Nanobody variants against a Treponema phosphoesterase

The surface this nanobody covered on its target, a phosphoesterase from Treponema sp., combined a largely hydrophobic patch, neighbouring polar loops and the last few residues of the chain. Every structure and binding outcome described here was computed, not measured.

Target sequence: MNTFKQNYLTNLIGTQEAVDSLANMEKARLLVVSDSHGNFNSLKTIVQEFGSECDGMIFCGDGIEDIARLVEIAESVPPVLGVVEGNNDPDTYPINDECIKVPLSCSLIAAGHNVFFTHGHRYSLYEGLDGMKEVASNIGCDAVLFGHTHVCFSALTSGNIFVLNPGSCSRPRQGQPSVFAILEVEKGKGYNDAVFYQVVPGERKTFVPELVIF

Starting nanobody: EVQLVESGGGLVQPGGSLRLSCAASGVTGRIIAAGWFRQAPGKGREFVATHLDYLGFVRTNYADSVKGRFTISRDNAGNSVYLQMNSLRAEDTAVYYCLFTALAPGGSPGVYKYWGQGTQVTVSS

Folding the sequences together gives this model.
Amino acid sequence: MNTFKQNYLTNLIGTQEAVDSLANMEKARLLVVSDSHGNFNSLKTIVQEFGSECDGMIFCGDGIEDIARLVEIAESVPPVLGVVEGNNDPDTYPINDECIKVPLSCSLIAAGHNVFFTHGHRYSLYEGLDGMKEVASNIGCDAVLFGHTHVCFSALTSGNIFVLNPGSCSRPRQGQPSVFAILEVEKGKGYNDAVFYQVVPGERKTFVPELVIF
Amino acid sequence: EVQLVESGGGLVQPGGSLRLSCAASGVTGRIIAAGWFRQAPGKGREFVATHLDYLGFVRTNYADSVKGRFTISRDNAGNSVYLQMNSLRAEDTAVYYCLFTALAPGGSPGVYKYWGQGTQVTVSS
């Protein structure tokens, strides 16, 4: 259940109690979605199936209008919601009676892990991941979640920075399915691999990220 | 126009070696993976080996059937991929296809896949 009220200290959408609870859990499950590009039905399908099982949701950009519509199913939305501005998003957006800020980057703490997320469009991604990783490291984050490329990916990289791109939940490329990720984090432990899923109504079908490339 | 040029196939005795090469030209965008697949007569195309370079994160993977015998590599520029095949067996007989995967250039997110025409490898005494 989410209140759809933005926390002015963190820019996160949820109560301060929910944000604090997420930060202090022993184990947390994060729903990571990106690049819905106006396809609310795909986003709705994901949130209805997985949302109540997750402690937080991170949206890595390019679909703030779809995120705003999640108020229609607020009972299914995780109690903490983080959103960032993609290259096709405005920097503010109305949700209910309030205009929320849609920041270029944001962070949250889940089970003691400081997680940085951004869309990635303001970085020179084709020159590599180092720009985003450097920003994350400088602010004490141990993970980088991003979107923009529509290419799902996860790995523990150099410097012990976990990197995750959930792919696009609505605009796959070259015959790839629409995808999203579930990331479980555990206090005092390193990152495990994320689990990727295809967007299939009424079915939990996993996806192997290497298949995007092959 | 993208062109892939495969070479190095042929006939070899069991236990022998071959080195396959595939050179890509005309790819616009960041190449993030290159690899080899094969198709034996009457069978589907199967994964052999890949070299991933996802925005600087590098990883190689091999099918269980070729681990320890085959080695994938890339040139420094990343436009060519190679497959060193050692200790060849009759079951390695197949048409080998190279694959390059690139991120689209700046205006289009996603990937483009480029397949080679195939090169025959025959392992026979």

Residues are numbered sequentially along each chain, not by an antibody scheme. At the start, the binder's CDR1 reached target Y126, CDR2 lay across the patch around target L129, F146 and F153, and CDR3 followed target T149 to V151. Several binder residues surrounded target I213 and F214. Each variant carried two binder changes and was compared with the working design, the best up to that point.

1. The R59I+T101N variant showed greatly reduced predicted binding and was dropped. Binder R59 had formed a salt bridge with target E210, while binder T101 had rested against target I213 and hydrogen-bonded to its backbone. Isoleucine cannot make that bridge, and asparagine is more polar than threonine. Either could have mattered, but the variant had no reliable pose to inspect.

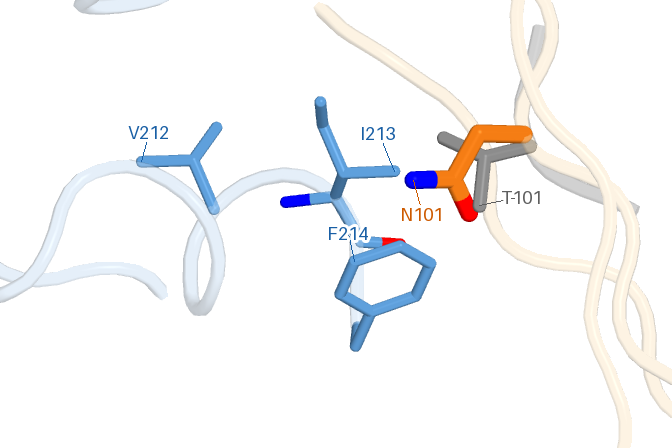
T101N near target V212, I213 and F214, laid onto the earlier pose, with the old side chain gray, the new one orange and target residues blue. Only one of the repeated predictions is pictured each time, with dashes for its possible hydrogen bonds; the text follows the consensus of the predictions, so the two can differ.

2. In the Y54E+L103M variant, the predicted association was far weaker, and the starting design stayed. Binder Y54 had nestled among target F146, V151 and F153, whereas binder L103 had only grazed T149 and V151. No dependable pose emerged. A charged glutamate plausibly suited those hydrophobic neighbours poorly, though methionine's effect was not separated.

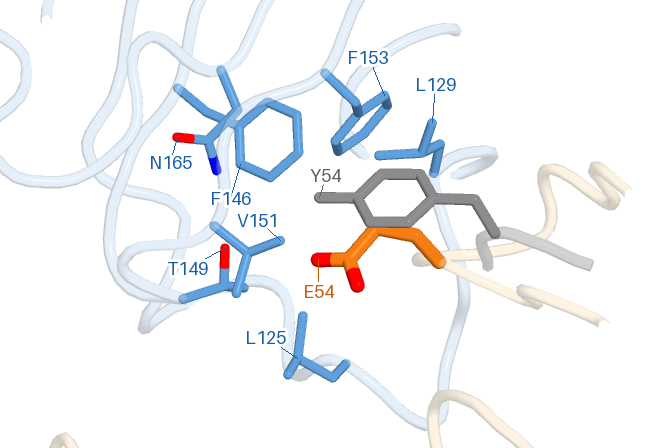
Y54E with target F146, V151 and F153.

3. The L52V+L55A variant was predicted to be much less able to bind and was set aside. Binder L52 had contacted target I213, and binder L55 had lain against L125, G128 and L129, sharing a backbone hydrogen bond with L129. Both replacements were shorter and probably gave up hydrophobic contact, although the binder's placement was uncertain.

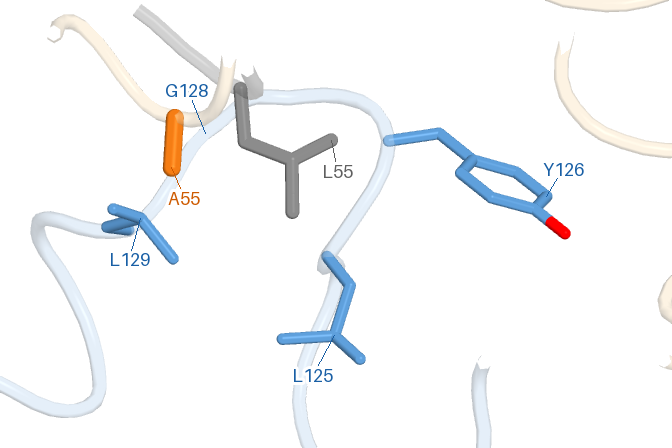
L55A, laid onto the earlier pose, beside target L125, G128 and L129.

4. For L55F+G110T, the predicted verdict was a large loss, so neither change was kept. Binder L55 and G110 had each made a backbone hydrogen bond, to target L129 and T149 respectively. Such close approaches may leave little room for a ring or a branched side chain, but no trustworthy pose was available to confirm crowding.

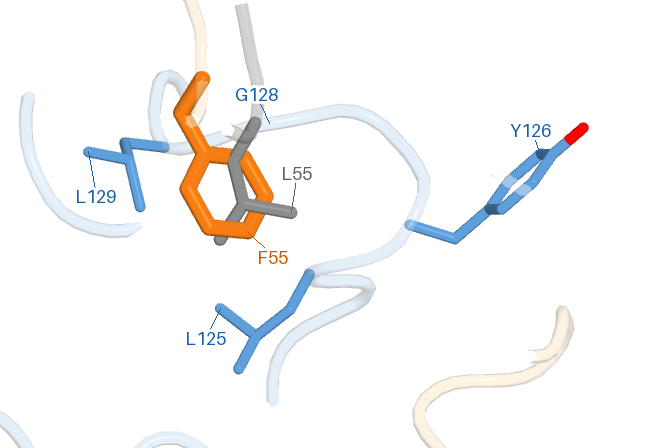
L55F beside target L125, G128 and L129.

5. A33G+Y112D was a large predicted improvement and became the working design. Binder Y112 had lacked a steady partner, but D112 formed a salt bridge with target R173. Binder A33 had contacted target F214, while glycine only brushed I213 and F214. Binder Y54 also gained contact with target L129. The new charge pair was the likeliest explanation, though the changes arrived together.

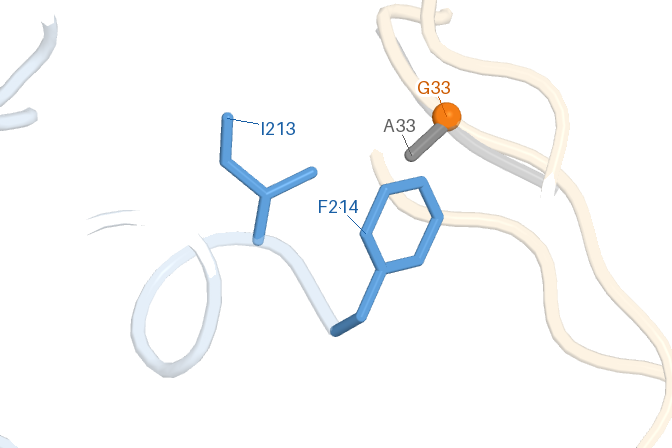
A33G next to target I213 and F214.

6. The G33A+P109A variant showed essentially unchanged predicted binding and was not adopted. Binder A33 regained target F214. Binder A109 still touched target H150 but lacked proline's backbone hydrogen bond to R173. Elsewhere, binder K113 gained a hydrogen bond to the target V212 backbone, and Y54 lost target L129. Restoring alanine at little apparent cost suggested that D112 mattered more than G33.

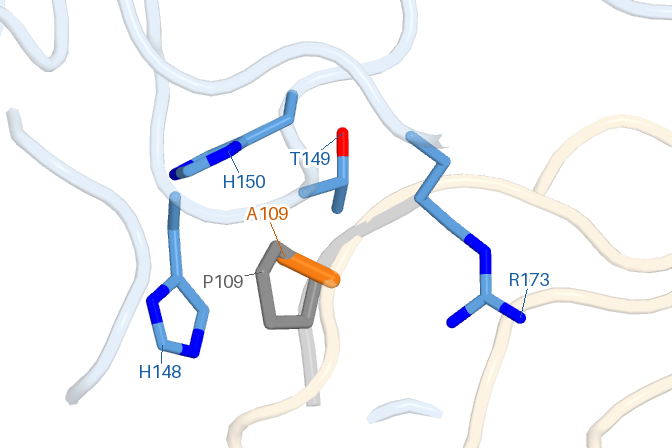
P109A with target H150 and R173.

7. In the R30F+R59Y variant, the modelled interaction was far weaker, and the working design stood. Binder R30 had leaned on target Y126 and hydrogen-bonded to its backbone, and R59 had paired with target E210. Phenylalanine has no side-chain donor and tyrosine no positive charge, so both polar links may have been lost. The pose was too uncertain to tell.

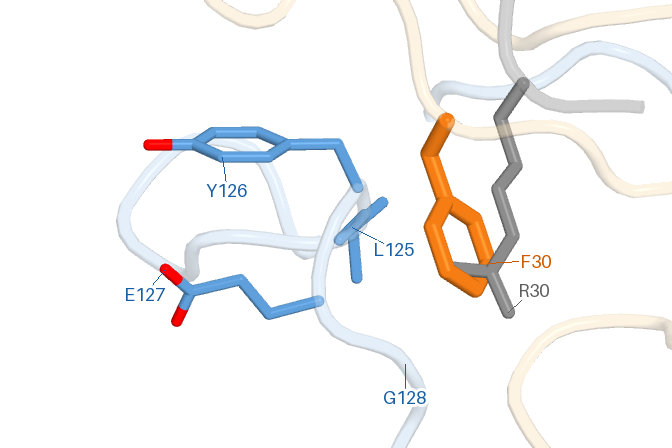
R30F near target L125, Y126 and E127.

8. The L103E+G107L variant was expected to be less able to bind and was discarded. Binder L103 had skimmed target Y126, T149 and V151, but E103 hydrogen-bonded to Q174. Binder position 107 traded a faint contact with target H148 for one with R173. The pose shifted: binder I32, L52 and Y54 made new contacts, while R30 lost its hydrogen bond to target Y126, Y54 lost target L129 and L55 lost target G128. The gains apparently did not repay those losses.

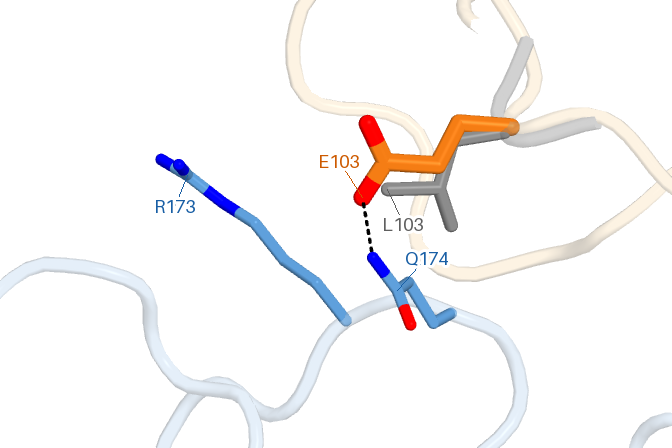
L103E with target R173 and Q174, the old binder laid onto the new pose.

9. The predicted verdict on R59F+D112T was a large loss, and it went no further. Binder R59 and D112 had formed salt bridges with target E210 and R173. Neutral replacements could sustain neither, which may explain why the variant found no convincing pose.

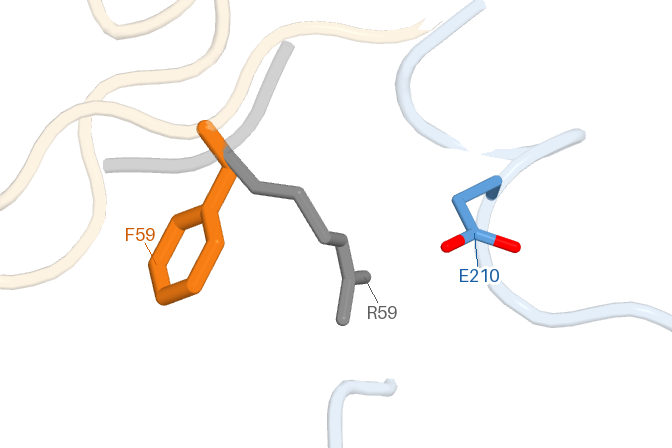
R59F, laid onto the earlier pose, near target E210.

10. Y54W+F57L was a major predicted setback and was not retained. Binder Y54 had fitted against target L129, F146 and F153, and binder F57 had covered F153, A155 and T157. The pose was unreliable. Both replacements were hydrophobic, so shape may have been the issue, with tryptophan bulkier and leucine lacking a flat ring.

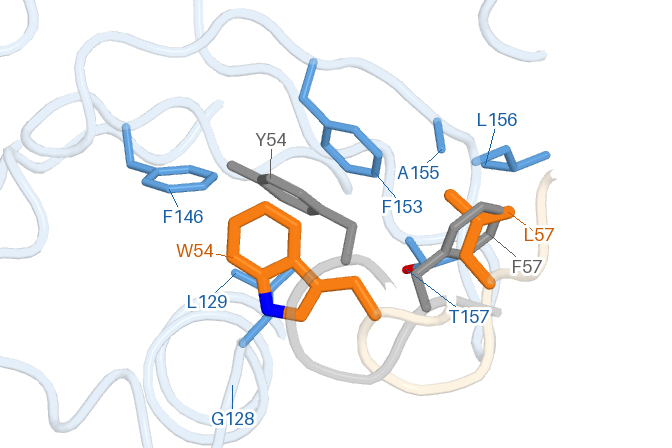
Y54W+F57L among target L129, F146, F153, A155 and T157.

11. The Y54R+L103I variant showed sharply reduced predicted binding and was dropped. Leucine to isoleucine was a mild swap at a lightly engaged site, whereas arginine brought charge to the binder position facing target L129, F146 and F153. No reliable pose resulted. With glutamate and tryptophan also appearing in losing variants, the patch seemed to prefer tyrosine's size and neutrality.

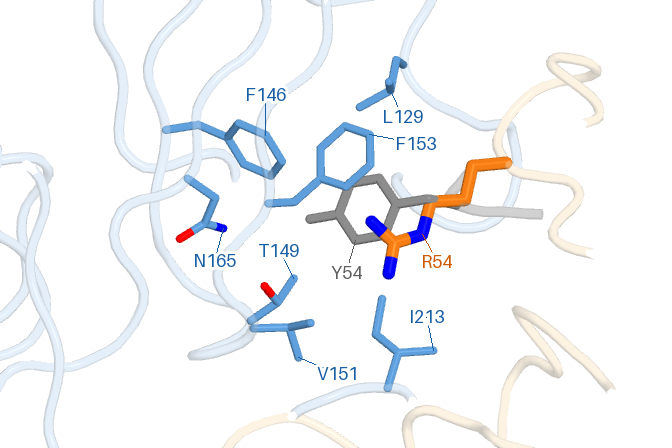
Y54R, laid onto the earlier pose, among target L129, F146 and F153.

12. In the L103F+P105N variant, predicted binding was stronger, making it the working design. Binder F103 sat firmly against target Y126, T149 and V151, which leucine had only grazed, while N105 gave up proline's slight contact with Y126. Binder Y54 lost target L129 but hydrogen-bonded to the V151 backbone, and binder V111 gained a backbone hydrogen bond to target R173. Fuller packing or a more flexible loop could have helped.

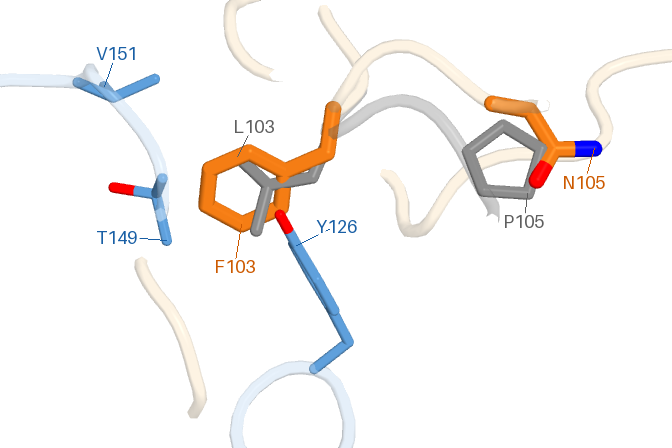
L103F+P105N with target Y126, T149 and V151.

13. The P109L+D112S variant was predicted to be far less able to bind and was set aside. Binder P109 had touched target H150 and made a backbone hydrogen bond to R173, which was also the salt-bridge partner of binder D112. The changes may have disturbed both links to that arginine, though the binder could not be placed with confidence.

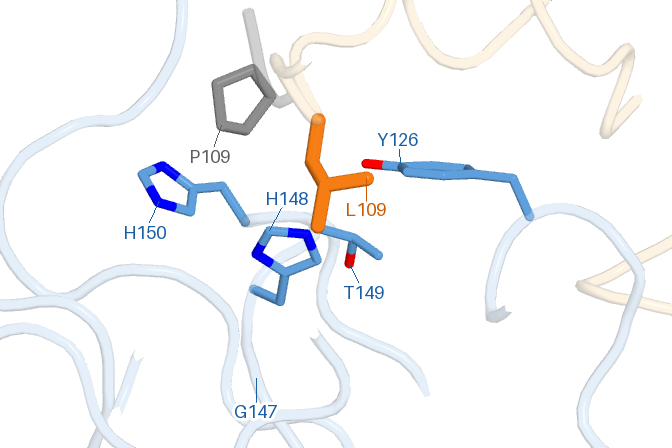
P109L, laid onto the earlier pose, beside target H148, T149 and H150.

14. For L99F+P109D, the predicted verdict was a large loss, leaving the working design in place. Binder F99 contacted target F214, as leucine had. Binder D109 exchanged proline's links to target H150 and R173 for a salt bridge with R173, and binder V111 lost its contact with target V151 and its hydrogen bond to R173. The added bridge may have come at the expense of the loop's fit.

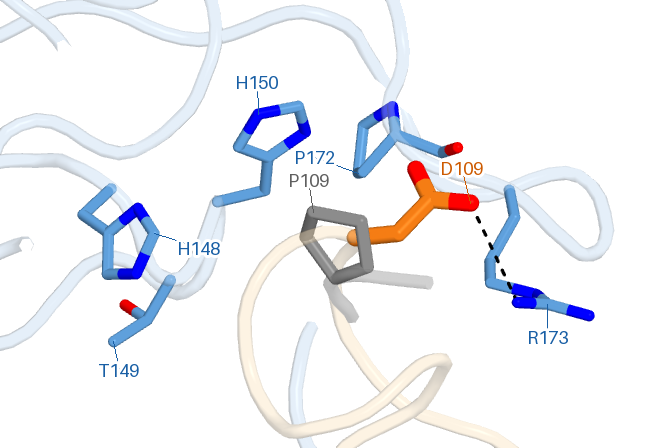
P109D with target H150, P172 and R173.

15. L52I+T101N was a severe predicted setback and was not kept. Binder L52 had contacted target I213 and F214, and binder T101 had touched I213. There was no dependable pose. Both variants carrying N101 had fared badly, casting suspicion on asparagine, although isoleucine's different branching could also have interfered.

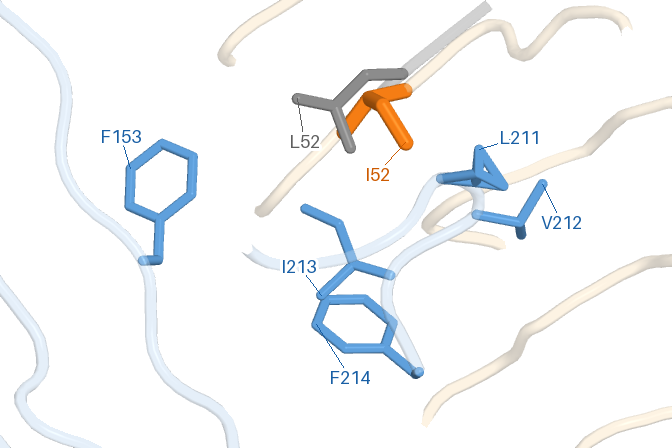
L52I near target F153, I213 and F214.

16. The T101S+F103L variant showed improved predicted binding and became the working design. Binder S101 kept contact with target I213 and recovered the hydrogen bond to its backbone, perhaps because the smaller side chain positioned its hydroxyl more easily. Binder L103 retained only T149 of the ring's three target partners, suggesting that the ring was dispensable. Binder Y54 regained target L129 but lost its hydrogen bond to V151. Binder V111 reached target I213, and S108 replaced V111 in a backbone hydrogen bond to target R173.

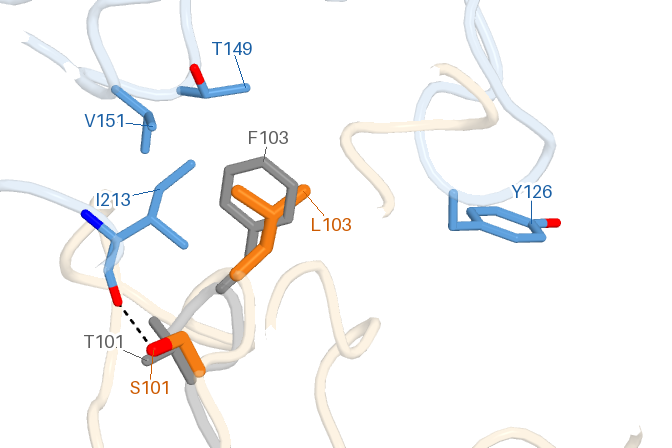
T101S+F103L with target Y126, T149, V151 and I213.

That variant was the best overall. It carried A33G+T101S+P105N+Y112D, had a confidently modelled interface and was predicted to bind far better than the start.

Final nanobody: EVQLVESGGGLVQPGGSLRLSCAASGVTGRIIGAGWFRQAPGKGREFVATHLDYLGFVRTNYADSVKGRFTISRDNAGNSVYLQMNSLRAEDTAVYYCLFSALANGGSPGVDKYWGQGTQVTVSS

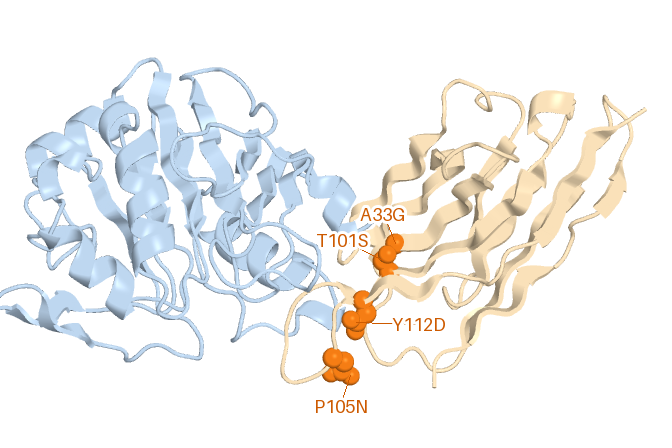
The final complex, with the target pale blue, the binder pale orange and side chains that differ from the start as orange spheres.

Because changes came in pairs, the target's preferences remain inferences. The predictions favored neutral, closely fitting side chains on the patch around target L129, F146 and F153: tyrosine at binder position 54, leucine at 55 and phenylalanine at 57. Around target I213 and F214, they favored leucines at binder 52 and 99 and a small hydroxyl side chain at 101. Target R173 was best met by aspartate at binder 112, with P109, G110 and V111 holding the loop along target T149 to V151. Binder R30 supplied a hydrogen bond to target Y126. Binder R59 also seemed worth keeping, since every variant replacing it lost, although its bridge to target E210 was not among the final contacts.

The predictions argued against charge or extra bulk at binder 54, resizing 55, asparagine at 101, leucine or aspartate at 109, and removing the charge at 112. They favored new polar contacts where the existing hydrophobic packing and backbone hydrogen bonds were largely preserved.